# Substitutions in a nanobody against a bacterial WYL domain-containing protein

The target is a bacterial WYL domain-containing protein, or possibly one domain of it: MSSSQHRHDRLAQRLTFIITQLFKGETLSLKGLAQEFNVSVRTLQRDFNERLIYLDLDYKAGCYWLAKSQRFFRTDKDILQFASMTSMVPFFPSLDRKLISVLLDSEEAPPYLIYHEAPQHSPSLFGAFAVLTQAIIDKRCIQFLYCDTTVKGIAPYKLIYFDGHWYFCGVKVRNKTIQVFYLKEMSDVFVTQHTFIKQQEVEQLIQQPQFIMALPHFHYIKTLMMSS

The starting nanobody, numbered sequentially along its chain like the target: EVQLVESGGGTVQPGGSLRLSCEVSGTISIINFNGWDRQAPGKQRELVATIFRTDILFYADSVKGRFAISRDKDKNTVYLEMNNLKPEDTAVYYCDVLYFDPELGALGLSWGQGTQVTVSS

A model of the two together, with the target as the first chain:
Amino acid sequence: MSSSQHRHDRLAQRLTFIITQLFKGETLSLKGLAQEFNVSVRTLQRDFNERLIYLDLDYKAGCYWLAKSQRFFRTDKDILQFASMTSMVPFFPSLDRKLISVLLDSEEAPPYLIYHEAPQHSPSLFGAFAVLTQAIIDKRCIQFLYCDTTVKGIAPYKLIYFDGHWYFCGVKVRNKTIQVFYLKEMSDVFVTQHTFIKQQEVEQLIQQPQFIMALPHFHYIKTLMMSS
Amino acid sequence: EVQLVESGGGTVQPGGSLRLSCEVSGTISIINFNGWDRQAPGKQRELVATIFRTDILFYADSVKGRFAISRDKDKNTVYLEMNNLKPEDTAVYYCDVLYFDPELGALGLSWGQGTQVTVSS
Repeated sequence: MSSSQHRHDRLAQRLTFIITQLFKGETLSLKGLAQEFNVSVRTLQRDFNERLIYLDLDYKAGCYWLAKSQRFFRTDKDILQFASMTSMVPFFPSLDRKLISVLLDSEEAPPYLIYHEAPQHSPSLFGAFAVLTQAIIDKRCIQFLYCDTTVKGIAPYKLIYFDGHWYFCGVKVRNKTIQVFYLKEMSDVFVTQHTFIKQQEVEQLIQQPQFIMALPHFHYIKTLMMSS
Repeated sequence: EVQLVESGGGTVQPGGSLRLSCEVSGTISIINFNGWDRQAPGKQRELVATIFRTDILFYADSVKGRFAISRDKDKNTVYLEMNNLKPEDTAVYYCDVLYFDPELGALGLSWGQGTQVTVSS
């Protein structure tokens, strides 16, 4: 390899490291980087001020970091949306800015302990949970194995966690019945090319208290209903 | 397949009464609950009343003391007695059933086409 090729590889490695650390939220010192890469401070100043000029960087006392405009961040709205989706809002008298500050900005343990029982069987990252998530977002019909039976023609609506278990809710397209499956018993989930339009009445029915309250008894109901 | 047919809707004066009926038919092994919900124009569908397999009853706060749900197990029919009706009760009323599907080993929820209830002076 030519010496020119080795110099370009060294530059690319250095710039890649600097960019990666900046986007992780690190503050990078010129002196520390000079020692790390065995280059002059002048070389690093050229890196930051010429080669990386397109990044919006702050500088103070020999250190660089990404400006706030380029940092990943969550807003109070995002936090409140997460709290609402996870049903945490009613746990507190108010989820105001003061309480959110207590919950998020302290390295000390917060004064609250809220216990939720985790699912007996955590979903696999690349299993049915992920496939169903994408199918719900994309509004595409699915088929799958369930208790050794092939189930076809299902429009996926919601994954529901309640009382220690994940459930999958969909609509049988042929007869427009809402069907509920225990996520643990689903396998070989296949997303078809058929799309569907979500029906508002289905979305509203699956959120009703009497429907949700029935889900924890799924195994008891299944045993009772399967007895002859 | 499960089919539900609502009947008994109509127009009444404020303070009047109506009795809704819902006949459940088709391939059903065990019913977990029967219920009624309603939807007024421009509003979200809301729960009205539920009767569980255990005969436990659930009512929305807005209808407690005025509405009564009941069923006739021999006829597979669910009733909603609506008394002291108010203009706010004007809506389409839907019957639903949660049942176990033994062929799939899964739960099914089905609902009917709805019946109109109008309370006007």

All structures here are computed, and every effect on binding comes from a calculated interface score rather than a measurement.

Mutant 1. Changing the nanobody's Phe33 to Val, in CDR1, brings a large predicted loss against the starting design, which remains the baseline. The phenylalanine rests against Gln210, Phe211 and Ala214, a helical patch of the target. With valine the complex can no longer be modelled reliably, so there are no new contacts to inspect. A short, branched side chain probably cannot cover the surface that the ring does.

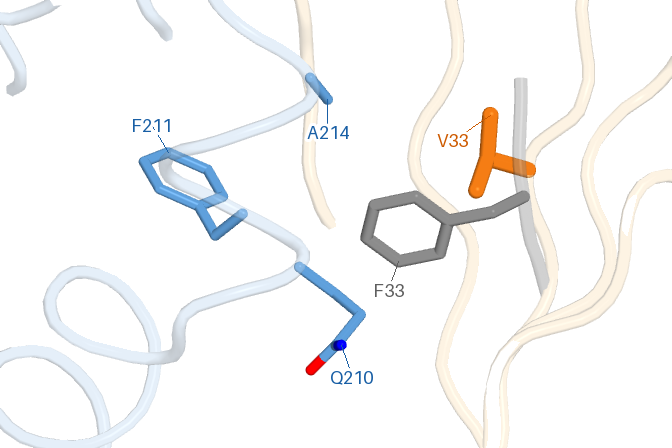
Phe33 to Val beside target Gln210, Phe211 and Ala214, with the old side chain gray, the new one orange and target residues blue. Only one of the repeated predictions is pictured each time, with dashes for its possible hydrogen bonds; the text goes by what most predictions agree on, which may be fewer bonds.

Mutant 2. Two substitutions come together, Phe33 to Trp in CDR1 and Leu109 to Tyr in CDR3. The pair scores far below the baseline and is dropped. In the baseline, Leu109 makes a main-chain hydrogen bond with the target's Ile178 and lays its side chain against Ile178 and Phe211, so both positions touch Phe211. The mutant has no dependable binding geometry. Enlarging both side chains may crowd this region, but either substitution could be responsible.

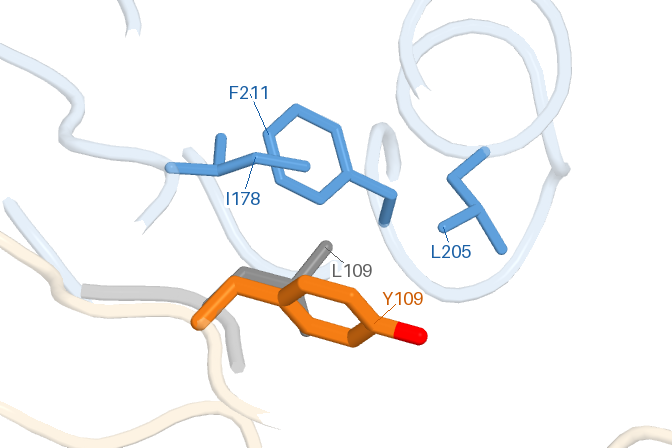
Leu109 to Tyr, shown with target Ile178, Leu205 and Phe211.

Mutant 3. With Asn32 to Gln in CDR1, predicted affinity is higher, and this mutant becomes the baseline. The asparagine packs against the target's helical Ile221, whereas the glutamine only grazes Ile221 and His217. The amide is kept and extended by a methylene, yet direct contact looks lighter, so these contacts do not explain the gain.

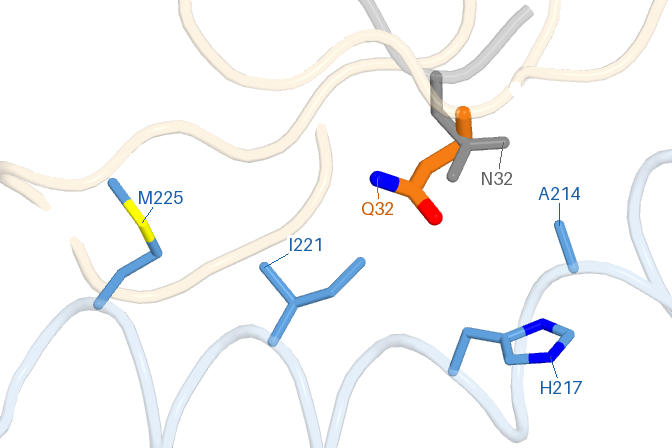
Asn32 to Gln, near target Ala214, His217, Ile221 and Met225.

Mutant 4. Leu104 to Ile, in CDR3, leaves the score essentially unchanged and is not kept. Leucine lies against Phe181 on a target strand, while isoleucine just brushes Phe181 and Tyr146. Moving the branch point preserves hydrophobic character but loosens the contact, which suggests that an exact fit here matters little.

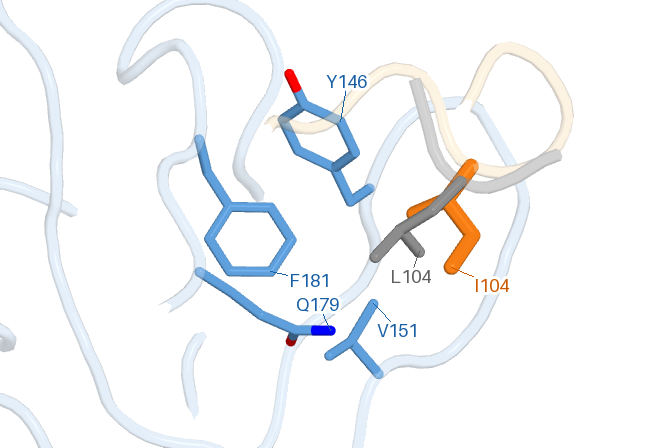
Leu104 to Ile, with target Tyr146, Val151, Gln179 and Phe181.

Mutant 5. The CDR3 substitution Pro102 to Arg performs on a par with the baseline in silico, and proline stays. Proline makes only glancing contact with the target's Met226. Arginine packs against the neighboring Met225, as its long aliphatic stem allows, but the nanobody's Ile30 loses its contact with Ile221. One contact may simply offset the other.

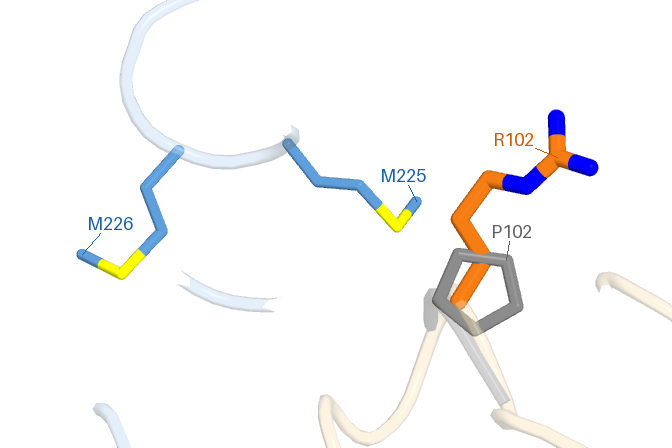
Pro102 to Arg, next to target Met225 and Met226.

Mutant 6. Gly105 to Ser and Leu109 to Arg, both in CDR3, together give neither a predicted gain nor a loss, so the baseline stands. Glycine's backbone hydrogen bond to the target's Tyr146 disappears, and serine only skims Tyr146 and Phe218. Arg109 keeps leucine's main-chain bond with Ile178 and its packing on Ile178, Leu205 and Phe211, adding hydrogen bonds to Gln208 and the backbone of Leu205. Elsewhere, the nanobody's Gln32 settles against Ile221 and its Leu104 leaves Phe181. Arginine's stem apparently stands in for leucine while its tip reaches polar partners, though the pairing could hide opposing effects.

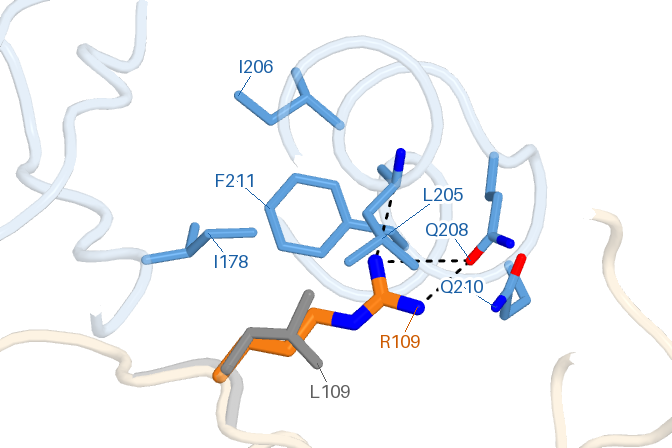
Leu109 to Arg, among target Ile178, Leu205, Ile206, Gln208, Gln210 and Phe211.

Mutant 7. Gly105 to Lys, made alone, scores level with the baseline and is not carried forward. The backbone hydrogen bond to the target's Tyr146 survives, and the lysine side chain adds contact with Cys147 in the adjoining loop. The nanobody's Phe58 also comes to rest on Pro209. There is evidently room for a long side chain at this point in CDR3, but filling it brings no computed benefit.

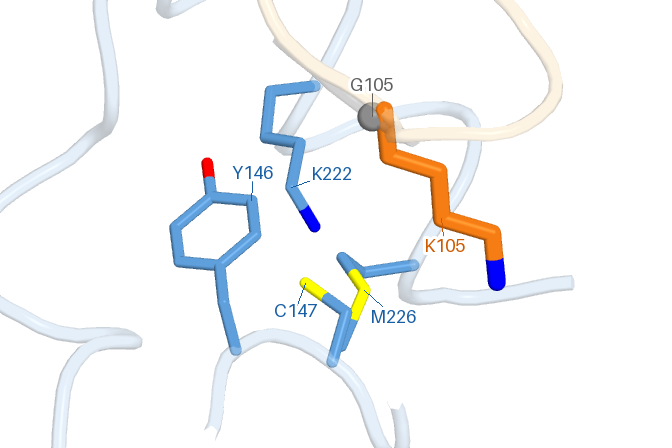
Gly105 to Lys, with target Tyr146, Cys147, Lys222 and Met226.

Mutant 8. Combining Ser29 to Gly with Phe33 to Tyr, both in CDR1, outperforms the baseline in silico, and both are carried forward. Serine makes marginal contact with the target's Met225, and glycine has no persistent partner. Tyrosine covers Gln210, Phe211 and Ala214 just as phenylalanine does, with no hydrogen bond evident for its hydroxyl. The nanobody's Ile30 loses contact with Ile221, and its Leu109 with Leu205. The contacts offer no clear reason for the gain, and neither substitution can be credited alone. The patch does, however, accept a hydroxyl on the ring.

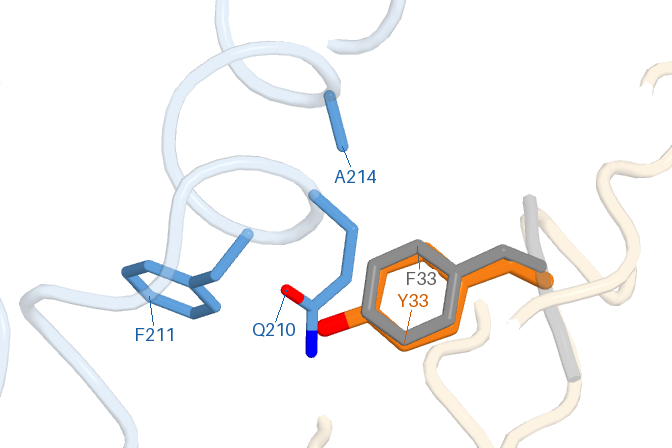
Phe33 to Tyr, against target Gln210, Phe211 and Ala214.

Mutant 9. In CDR2, Phe58 to Leu is superior by the score and becomes the new baseline. Phenylalanine has no consistent target contact in the preceding design, whereas leucine packs against the helical residues Pro209 and Gln210. The nanobody's Phe52 also gains contact with Met213, while its framework Leu47 gives up Gln210. The smaller aliphatic side chain probably fits this surface more comfortably and lets CDR2 settle against the helix.

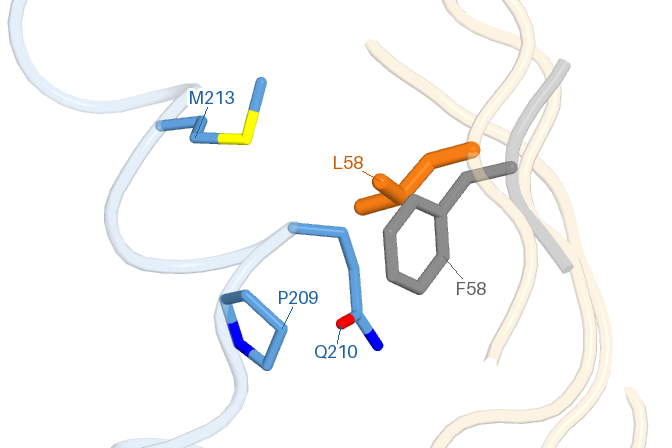
Phe58 to Leu, beside target Pro209, Gln210 and Met213.

Mutant 10. Asp96 to Glu and Gly108 to Glu, both in CDR3, leave predicted affinity about where it was, and neither is retained. Aspartate sits at the edge of contact with the target's Leu205 and Gln210, and the longer glutamate hydrogen-bonds to Gln210. Gly108 scarcely meets Thr177 and Ile178, whereas Glu108 hydrogen-bonds to Thr177 and packs on Thr177 and Gln179. In the framework, Arg45 and Leu47 gain backbone hydrogen bonds to Gln208, and Glu1 loses its packing on Asn175. The new polar contacts may only repay the cost of taking the carboxylates partly out of water.

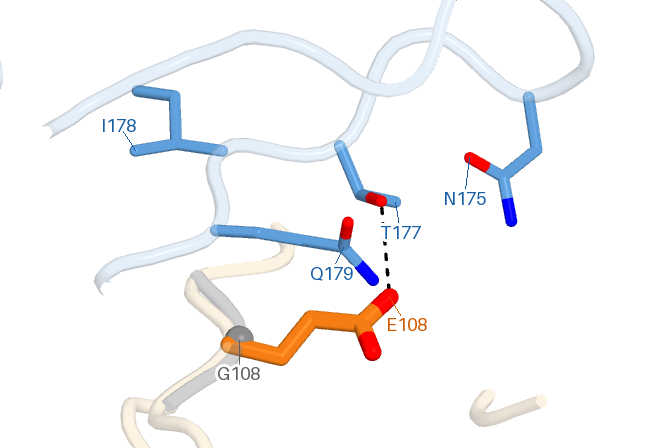
Gly108 to Glu, with target Asn175, Thr177, Ile178 and Gln179.

Mutant 11. Tyr33 to Ala in CDR1 underperforms the baseline by a wide margin in silico, so tyrosine stays. The substitution removes the ring that covers the target's Gln210, Phe211 and Ala214, and no reliable complex emerges. Taken with the valine result, this suggests that the ring anchors the nanobody on the helix and that a small nonpolar group cannot replace it.

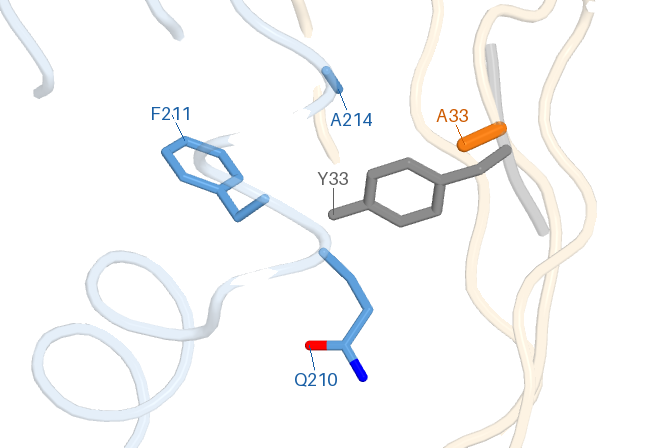
Tyr33 to Ala, facing target Gln210, Phe211 and Ala214.

Mutant 12. For Leu107 to Met in CDR3, the score shows no real difference, and leucine is retained. Both residues form a main-chain hydrogen bond with the target's Val180 and pack on Val180 and Phe218, bridging a strand and a helix. Methionine is similar in size and also hydrophobic, which probably explains why it serves equally well.

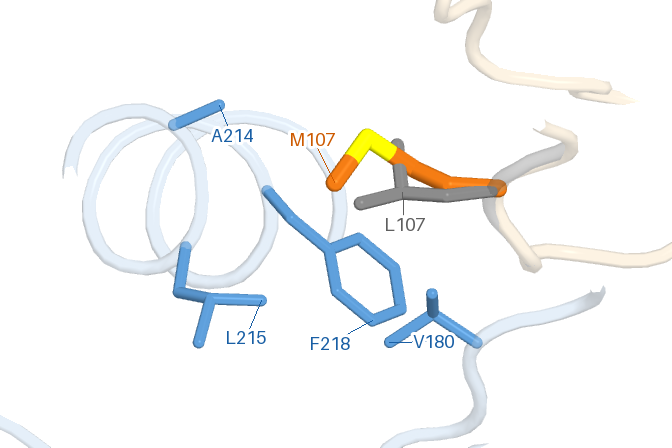
Leu107 to Met, among target Val180, Ala214, Leu215 and Phe218.

Mutant 13. Leu109 to Ser in CDR3 is far inferior by the score and is discarded. Serine keeps the main-chain bond and some packing with the target's Ile178, but no longer reaches Phe211. The framework loses contacts too, Arg45 with Gln204 and Leu205, and Glu1 with Asn175. Backbone pairing alone thus seems insufficient. Since the mutant containing Arg109 holds its score, the likely requirement is a side chain with enough aliphatic length to reach Phe211.

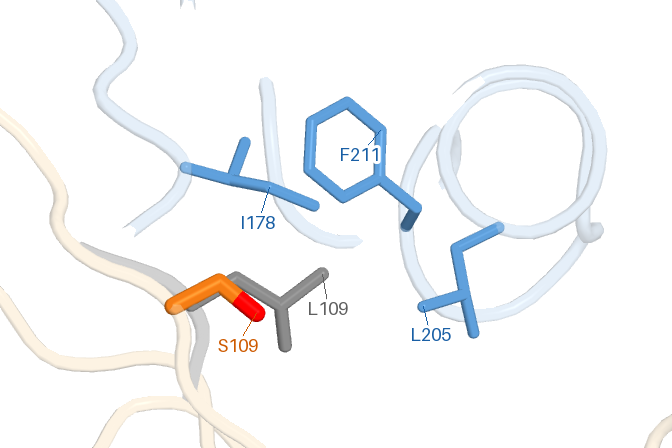
Leu109 to Ser, near target Ile178, Leu205 and Phe211.

Mutant 14. Gly105 to Gln in CDR3 scores about the same as the baseline and is not adopted. Like lysine, glutamine preserves glycine's backbone hydrogen bond to the target's Tyr146 and adds packing on Cys147. With charged and neutral side chains behaving alike, this position appears permissive.

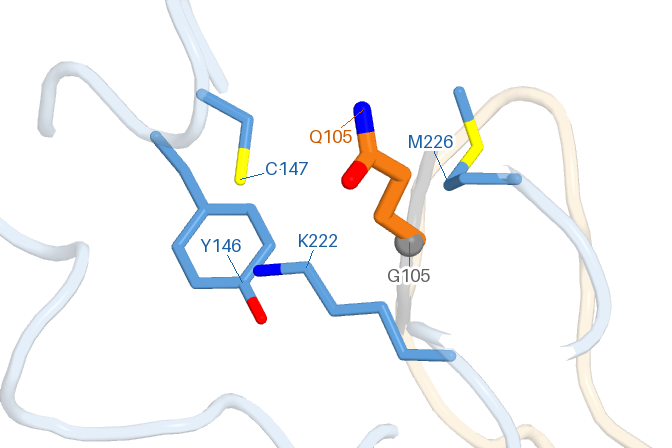
Gly105 to Gln, with target Tyr146, Cys147, Lys222 and Met226.

The best design overall is mutant 9, which carries Ser29 to Gly, Asn32 to Gln, Phe33 to Tyr and Phe58 to Leu. It scores far above the starting nanobody, and its interface is modelled with confidence.

Its sequence is: EVQLVESGGGTVQPGGSLRLSCEVSGTIGIIQYNGWDRQAPGKQRELVATIFRTDILLYADSVKGRFAISRDKDKNTVYLEMNNLKPEDTAVYYCDVLYFDPELGALGLSWGQGTQVTVSS

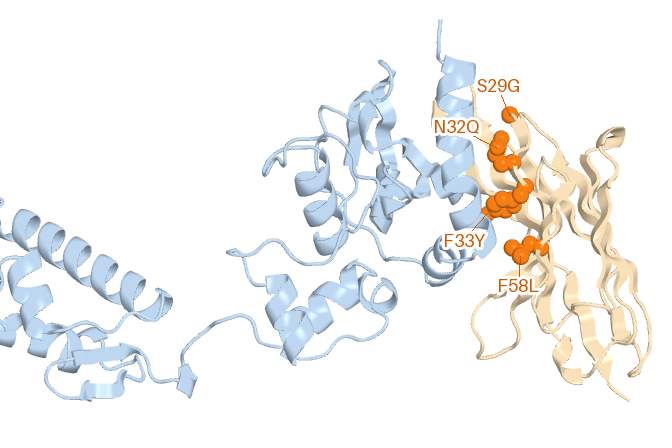
The final complex, with the target pale blue, the nanobody pale orange and side chains that differ from the start as orange spheres.

The predictions favor a binder that covers the target's hydrophobic helical surface while pairing its backbone with the adjacent strand. Nanobody position 33 calls for a phenylalanine or tyrosine ring over Gln210, Phe211 and Ala214. CDR3 hydrogen-bonds through its main chain to Val180 and Ile178 at positions 107 and 109. Leucine or methionine suits 107, while 109 appears to need leucine or a comparable aliphatic stem reaching Phe211. Leucine is preferred to phenylalanine at 58, against Pro209 and Gln210, and glutamine to asparagine at 32. Gly29 is supported only in combination with Tyr33.

Other modelled contacts are untested by substitution. Leu98 meets Phe211, Phe100 lies on Phe218, Ile221, Lys222 and Met225, and Trp111 packs on Ile178, Glu201 and Leu205. The framework's Glu1 and Arg45 form salt bridges with the target's Arg174 and Glu201, respectively.

The predictions argue against small side chains at 33 or 109, and against Trp33 combined with Tyr109. The substitutions tried at 96, 102, 104, 105 and 108 are tolerated, but their added contacts bring no predicted gain.